Designing a minibinder against a Rhodanobacter DUF4232 domain-containing protein

The target, a DUF4232 domain-containing protein from an unclassified Rhodanobacter, possibly a single domain of it: MIIALAMAAFAGATALPASSGSALLDCITSQVAIKFDSEGGIFSGMSQSGTLLVVRNISTSACRMPALPMLHFEDAAHHLLSIVRQVPKGMHPGPVLLPVSIAPGAEATAELHWVSGDVYDGHNCVSPTTAVVQVGTDTYRQPFSNQFCSAVNTPATFTQAWLKTDAVVTPSDGRPAVAK

The starting binder, 63 residues long: MKFRYGDPEAVEYVLERLRELYPDVDIKKFGDIYTFEVDGKQFLINEYGEVTDYPALEKIVER

The predicted pose of the binder on its target:
């Protein structure tokens, strides 16, 4: 007497809700390449400086970033510098920040601006060596060599715009791929 | 319990728990970021509930 028990595993998992932007996984550090791109100085003024925070998805899956990812600056000894972020108009302390979806190979960018000239009495300037960007529950550390200036006994400040996706990504390395 | 990553309402809870667990903790504020050192590790938490080592801080706060 031979009893063959075929165990049919019913995978009753229904992948149901249609994926929306909120269903995407958060970006992790291995999915992104982050840089600060001053774009040939287009953000510079007399005593002002700026840069473009660029978050590129180098993975094969879309992922999401907060529109205003946490950013702080450190000195060479890894001490937190007293450089205070100011939020863009219309966000503070208001509505829930919608995440930004970054498709594979795409970038999300945000402008940063600050006072870089010593235009205040007392010469109160700080110069970070590292910018630290929060990516998911982890940190992405990036060399960052700039000067922030403020009035004496006042922390330096910078503005950070919301991350925005560009419809067309022009890779900074596209020239090597084109110049074959 | 109350401490979820990215929950702005959790920030006050976390700071209160830290003061309860570590009466000598020095919590400094820089703009929208609070910073402190617990068990030899520096943490940052912003007003949106983002934190620099969520698993470690959650374990401390929820003990």
């Amino acid at each position: 007497m031979i009893i063959a028990l075929a165990m049919a595993a019913f995978a009753g998992a229904t992948a149901l809700p249609a994926s929306s932007g909120s269903a995407l996984l958060d970006c992790i550090t291995s999915q992104v390449a982050i840089k600060f791109d001053s774009e040939g100085g287009i953000f510079s003024g007399m005593s002002q400086s700026g840069t473009l925070l660029v978050v590129r998805n180098i993975s094969t899956s879309a992922c999401r970033m907060p529109a205003l990812p946490m950013l702080h600056f450190e000195d060479a000894a890894h001490h937190l510098l007293s450089i205070v972020r100011q939020v863009p108009k219309g966000m503070h302390p208001g509505p829930v920040l919608l995440p930004v979806s970054i498709a594979p190979g795409a970038e999300a960018t945000a402008e940063l601006h600050w006072v870089s000239g010593d235009v205040y009495d007392g010469h109160n300037c700080v110069s970070p060596t590292t910018a630290v960007v929060q990516v998911g529950t982890d940190t992405y550390r990036q060399p960052f060599s700039n000067q922030f200036c403020s009035a004496v006994n006042t922390p330096a400040t910078f503005t950070q715009a919301w991350l925005k996706t560009d419809a067309v990504v022009t890779p900074s390395d596209g020239r090597p791929a084109v110049a074959k | 319990m109350k401490f979820r990553y990215g929950d702005p309402e959790a920030v006050e809870y976390v700071l209160e728990r830290l003061r309860e667990l570590y009466p000598d903790v020095d919590i400094k504020k820089f703009g929208d970021i609070y910073t402190f050192e617990v068990d030899g590790k520096q943490f940052l938490i912003n007003e949106y509930g983002e934190v620099t080592d969520y698993p470690a801080l959650e374990k401390i706060v929820e003990r």

The site spans strands and loops of the target. It offers nonpolar side chains such as M70, L80, V84 and L97, a positive charge at R85, and polar groups at H72, Q134 and T137. At the start, the binder's L44, N46 and E50 gather around target M70, its D32 pairs with target R85, and its Y5 and Y54 rest against target T137. All structures and binding effects here are computed, not measured in a laboratory.

Each design makes substitutions in the parent, the best binder so far.

1. Q: What happens with L44I in the binder's third strand and E50Q in the following loop?

A: Predicted binding is improved, and this design becomes the parent. I44 keeps leucine's contacts with target M70 and L80 but loses H72. Neutral Q50 stays against target M70 and hydrogen-bonds to the backbone of L68, whereas glutamate bonded to that of M70. The binder shifts, and its E47 replaces D32 in the salt bridge to target R85. Neither substitution can be credited alone.

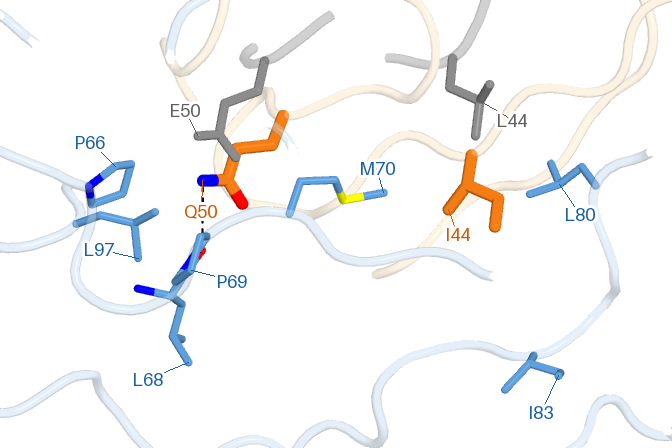
L44I and E50Q, with old side chains gray, new ones orange, and target residues including L68, M70 and L80 blue. Here and below, any dashes link polar atoms that lie close in one sampled model; the text goes by what most predictions agree on, which may be fewer bonds.

2. Q: How does F30V, in the first strand, fare alongside the reversal Q50E?

A: The pair is computed to be strongly unfavorable, leaving no reliable binding geometry. In the parent, F30 touches target P155 and Q50 bonds to the target backbone. Valine has less reach, and glutamate lacks glutamine's hydrogen-bond donor; either could matter.

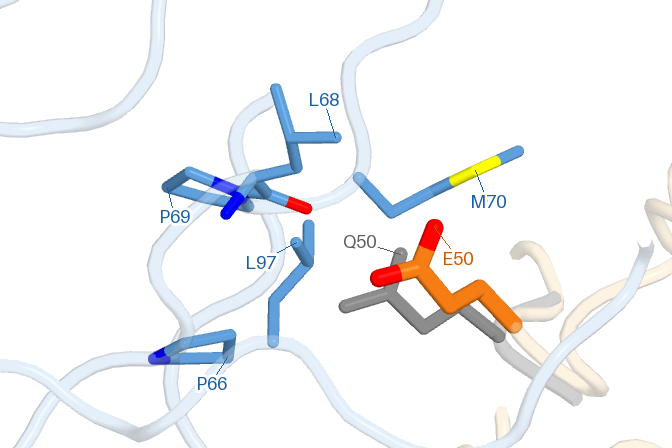
Q50E beside target L68, P69 and M70.

3. Q: What about F43P in the third strand with E47Y in the loop?

A: Predicted binding is greatly reduced, and the binder cannot be placed with confidence. F43 only grazes target L80, but proline removes a backbone NH and may disrupt the strand. Tyrosine also lacks the charge behind E47's salt bridge to target R85.

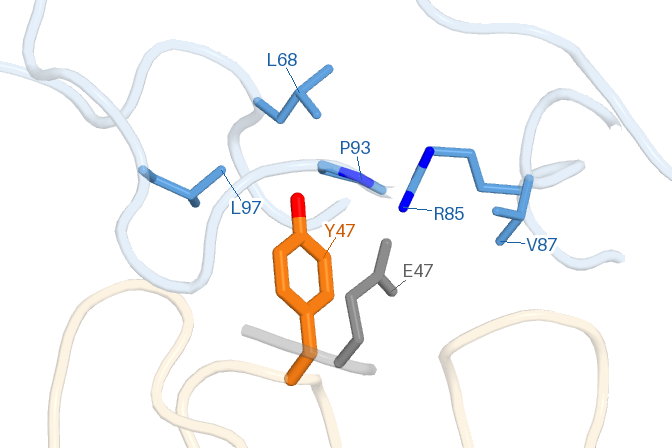
E47Y laid onto the parent's pose, near target R85 and V87.

4. Q: What follows from Q50F together with Y54E in the second helix?

A: This design badly underperforms in silico, with no dependable pose. Phenylalanine cannot make Q50's hydrogen bond to target L68, and glutamate puts a charge where the Y54 ring lies against target T137. Both are plausible costs.

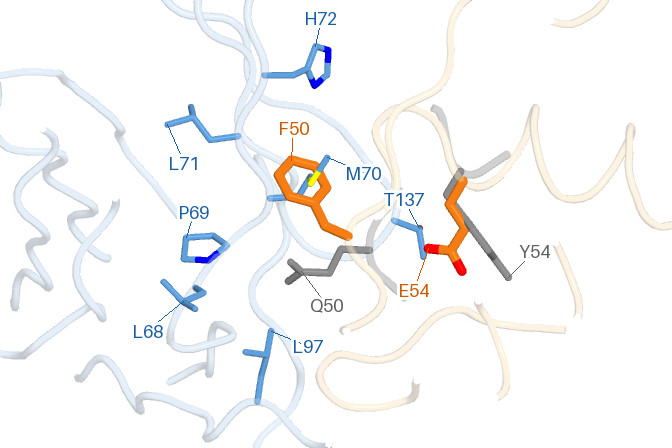
Q50F and Y54E laid onto the parent's pose, with target L68, M70 and T137.

5. Q: How do the loop substitutions Q50L and T52D compare with the parent?

A: They are expected to hurt considerably, and the binder's placement becomes uncertain. Leucine is close to glutamine in size, but its side chain cannot hydrogen-bond to the target backbone. Aspartate adds a charge where T52 meets target H72, which may also be costly.

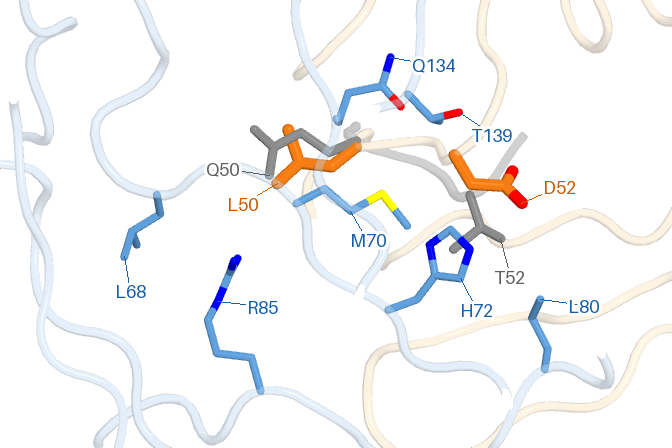
Q50L and T52D near target L68, M70 and H72.

6. Q: What do P8I in the first helix, V51A in the loop and Y54M do together?

A: They are expected to reduce affinity sharply, and no convincing complex emerges. In the parent, P8 has no stable partner and V51 only brushes target Q134. Losing the Y54 ring against target T137 is one possible cause, though effects on the binder's fold are another.

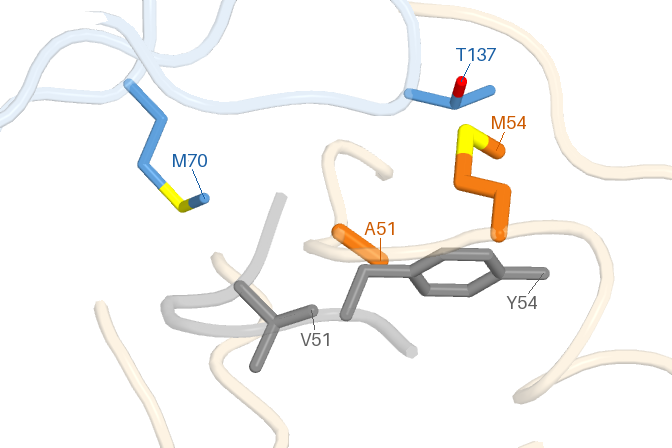
V51A and Y54M with target M70 and T137.

7. Q: What is the effect of I33P and T35V in the second strand, plus F43M?

A: Predicted binding falls steeply, and the pose is unresolved. I33 lies against target V84 and R85, while binder T35 and F43 make only glancing contacts. Proline within a strand is the likeliest cause, but it is not tested alone.

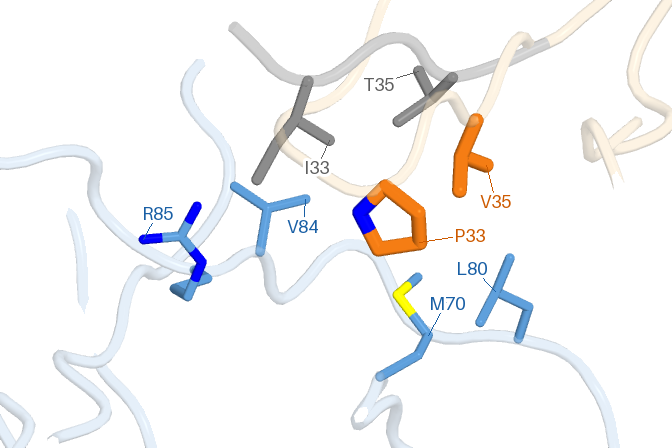
I33P and T35V laid onto the parent's pose, near target L80, V84 and R85.

8. Q: How does the loop substitution D32Y fare with I44T?

A: The combination is computed to be highly unfavorable, with no trustworthy placement. Tyrosine adds bulk where D32 meets target V87. Threonine puts a smaller, polar side chain where I44 covers target M70 and L80, probably a poor match for that greasy surface.

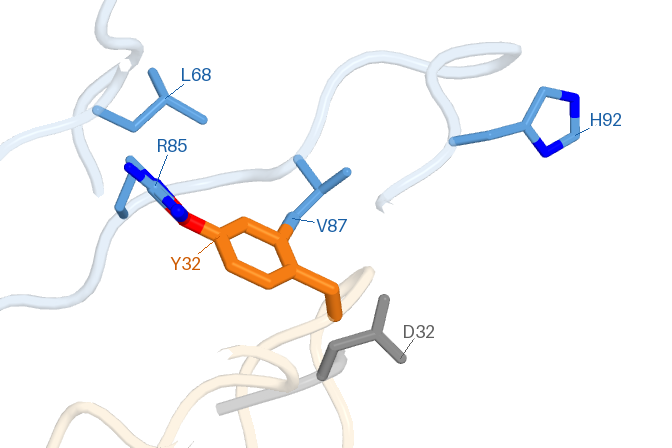
D32Y near target R85, V87 and H92.

9. Q: What happens with N46D in the third strand and Y54F?

A: Predicted binding is greatly improved, and both substitutions carry forward. Where N46 only skims target M70, D46 sits against it and forms a salt bridge with target R85. F54 keeps the contact with target T137 without a hydroxyl. The pose shifts: binder F30 leaves target P155 and gains L80 and S82, and binder Y5 bonds to the backbone of target G136. The new charge pair is an appealing explanation, but its share is not isolated.

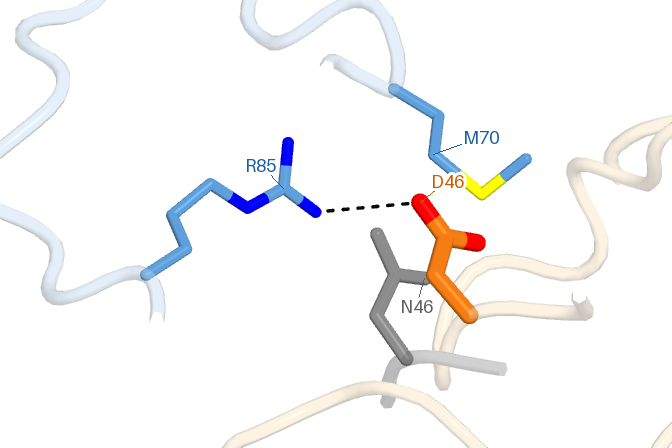
N46D beside target M70 and R85.

10. Q: What do F30V and Q50E do in this new parent?

A: Again they strongly underperform in silico. F30 spans target L80, S82, I83 and V84, whereas V30 meets H72 and L80. Q50 bonds to the target backbone at L68 and M70, and E50 at A67 and L68. The binder moves, taking its Y5 away from target G136 and T137, and the contacts it gains apparently do not compensate.

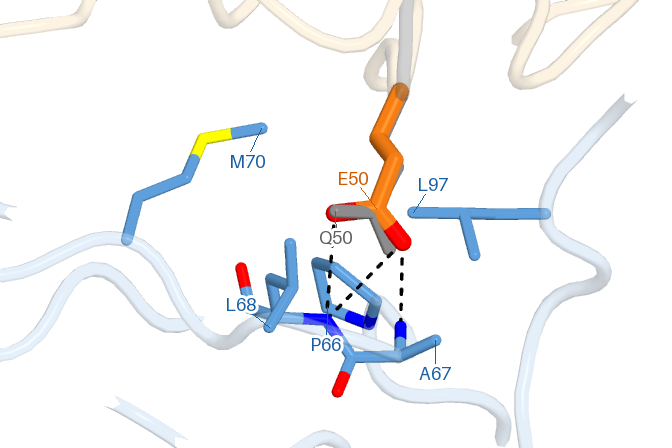
Q50E with the parent laid onto the new pose, near target A67, L68 and M70.

11. Q: What about P8I paired with F30Y?

A: Predicted binding is reduced. P8, which now nestles against target P95 and V96, gives way to an isoleucine that scarcely reaches target L97. Of phenylalanine's target partners, Y30 keeps only S82. Poorer packing at either position could explain the decline.

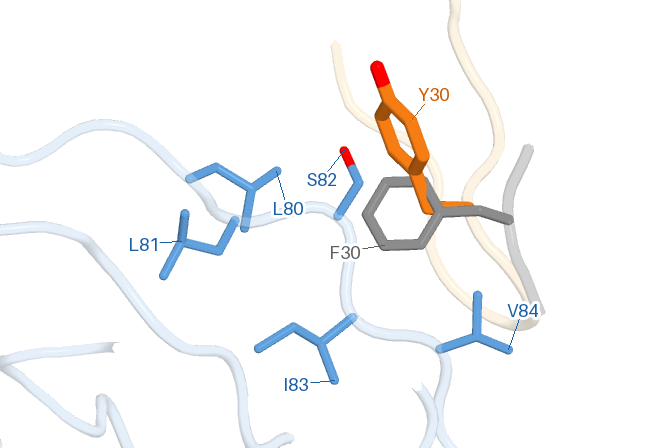
F30Y beside the target stretch from L80 to V84.

12. Q: How do the strand substitutions F30L, I33M and T35V fare?

A: Together they are expected to enhance affinity, giving a new parent. L30 retains target L80 and S82, and V35 offers target L80 a fully nonpolar neighbor in place of threonine. I33 hardly reaches target M70, but the longer, flexible M33 settles against both M70 and H72. That added packing may outweigh the contacts given up at position 30.

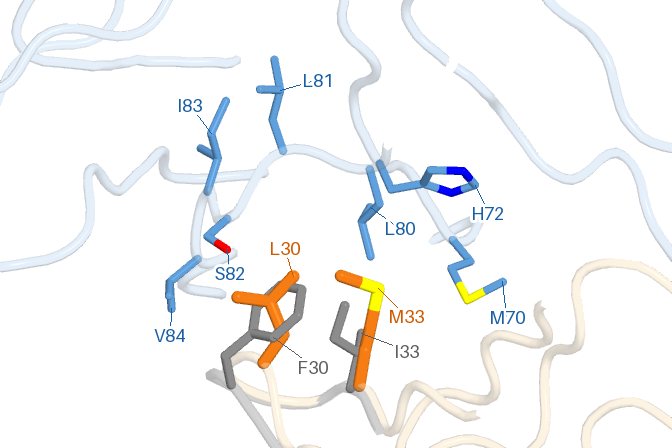
F30L and I33M with target M70, H72, L80 and S82.

13. Q: What comes of swapping charges in the second helix with E58K and K59E?

A: Predicted binding is essentially unchanged, and the parent stays. Neither position holds a lasting contact with the target before or after, and net charge is preserved, which probably explains the indifference.

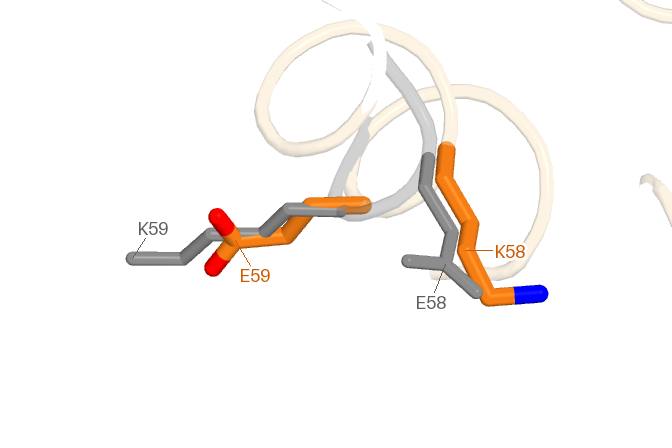
E58K and K59E, with no target residue close enough to draw.

14. Q: What results from the loop substitution Y5F with I44F?

A: The pair is expected to hurt severely, leaving the binding mode undefined. Y5F removes the hydroxyl that presumably bonds to the backbone of target G136. I44 now fits against target M70, H72 and L80, where a rigid ring may be too large.

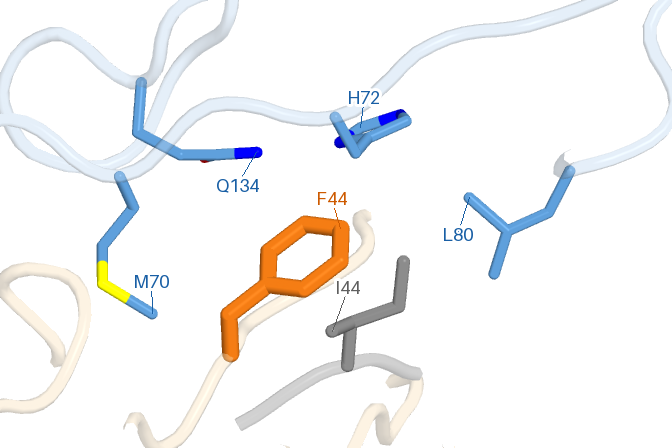
I44F among target M70, H72 and L80.

15. Q: And if I44F is paired with the loop substitution Y48F?

A: Predicted binding is again greatly reduced, without a credible pose. Y48 lies against target L68 and L97, and phenylalanine preserves its ring. Suspicion therefore falls on I44F, shared with the previous design, although it is never tested alone.

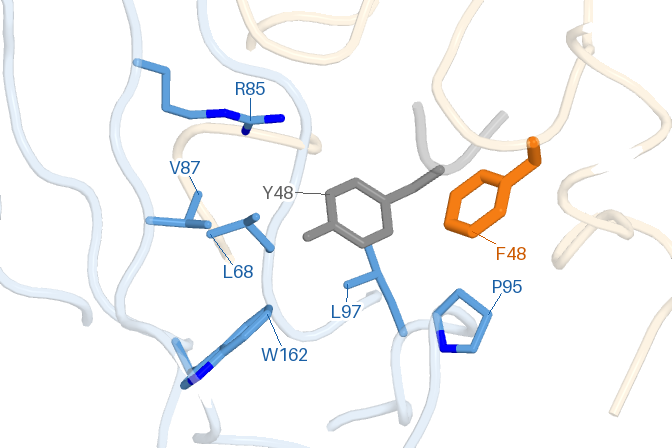
Y48F laid onto the parent's pose, near target L68 and L97.

The best design overall is design 12, which carries F30L, I33M, T35V, L44I, N46D, E50Q and Y54F. It far outperforms the starting binder in silico, and its interface is confidently predicted.

Its sequence: MKFRYGDPEAVEYVLERLRELYPDVDIKKLGDMYVFEVDGKQFIIDEYGQVTDFPALEKIVER

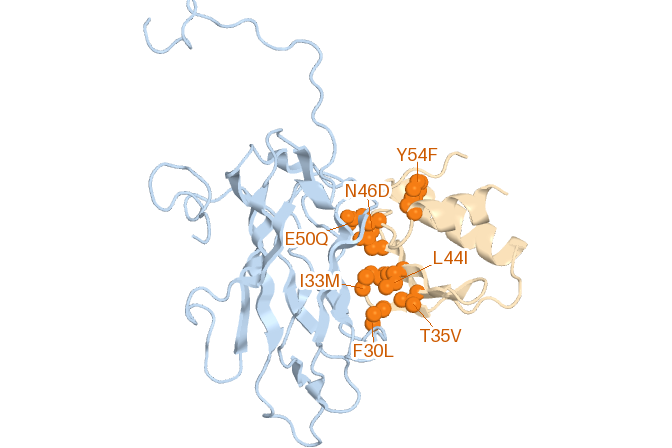
The whole final complex, with the target pale blue, the binder pale orange, and side chains that differ from the start as orange spheres.

For this target, the predictions favor medium-sized nonpolar side chains on the binder's strands, L30, M33, V35 and I44, covering the target patch around M70, H72 and L80. They favor acidic binder residues, D32 and D46, facing target R85, and glutamine at binder position 50 to hydrogen-bond with the target backbone at L68 and M70. Around this center, the binder's Y5 and F54 rings meet target T137, its Y48 covers target L68 and L97, its P8 rests on target P95 and V96, and its V51 backbone bonds to target Q134.

The predictions disfavor designs with proline in the binder's strands, phenylalanine or threonine at 44, valine or tyrosine at 30, glutamate or a nonpolar residue at 50, or no aromatic ring at 54. Because every design changes several residues at once, each of these preferences is an inference from combinations.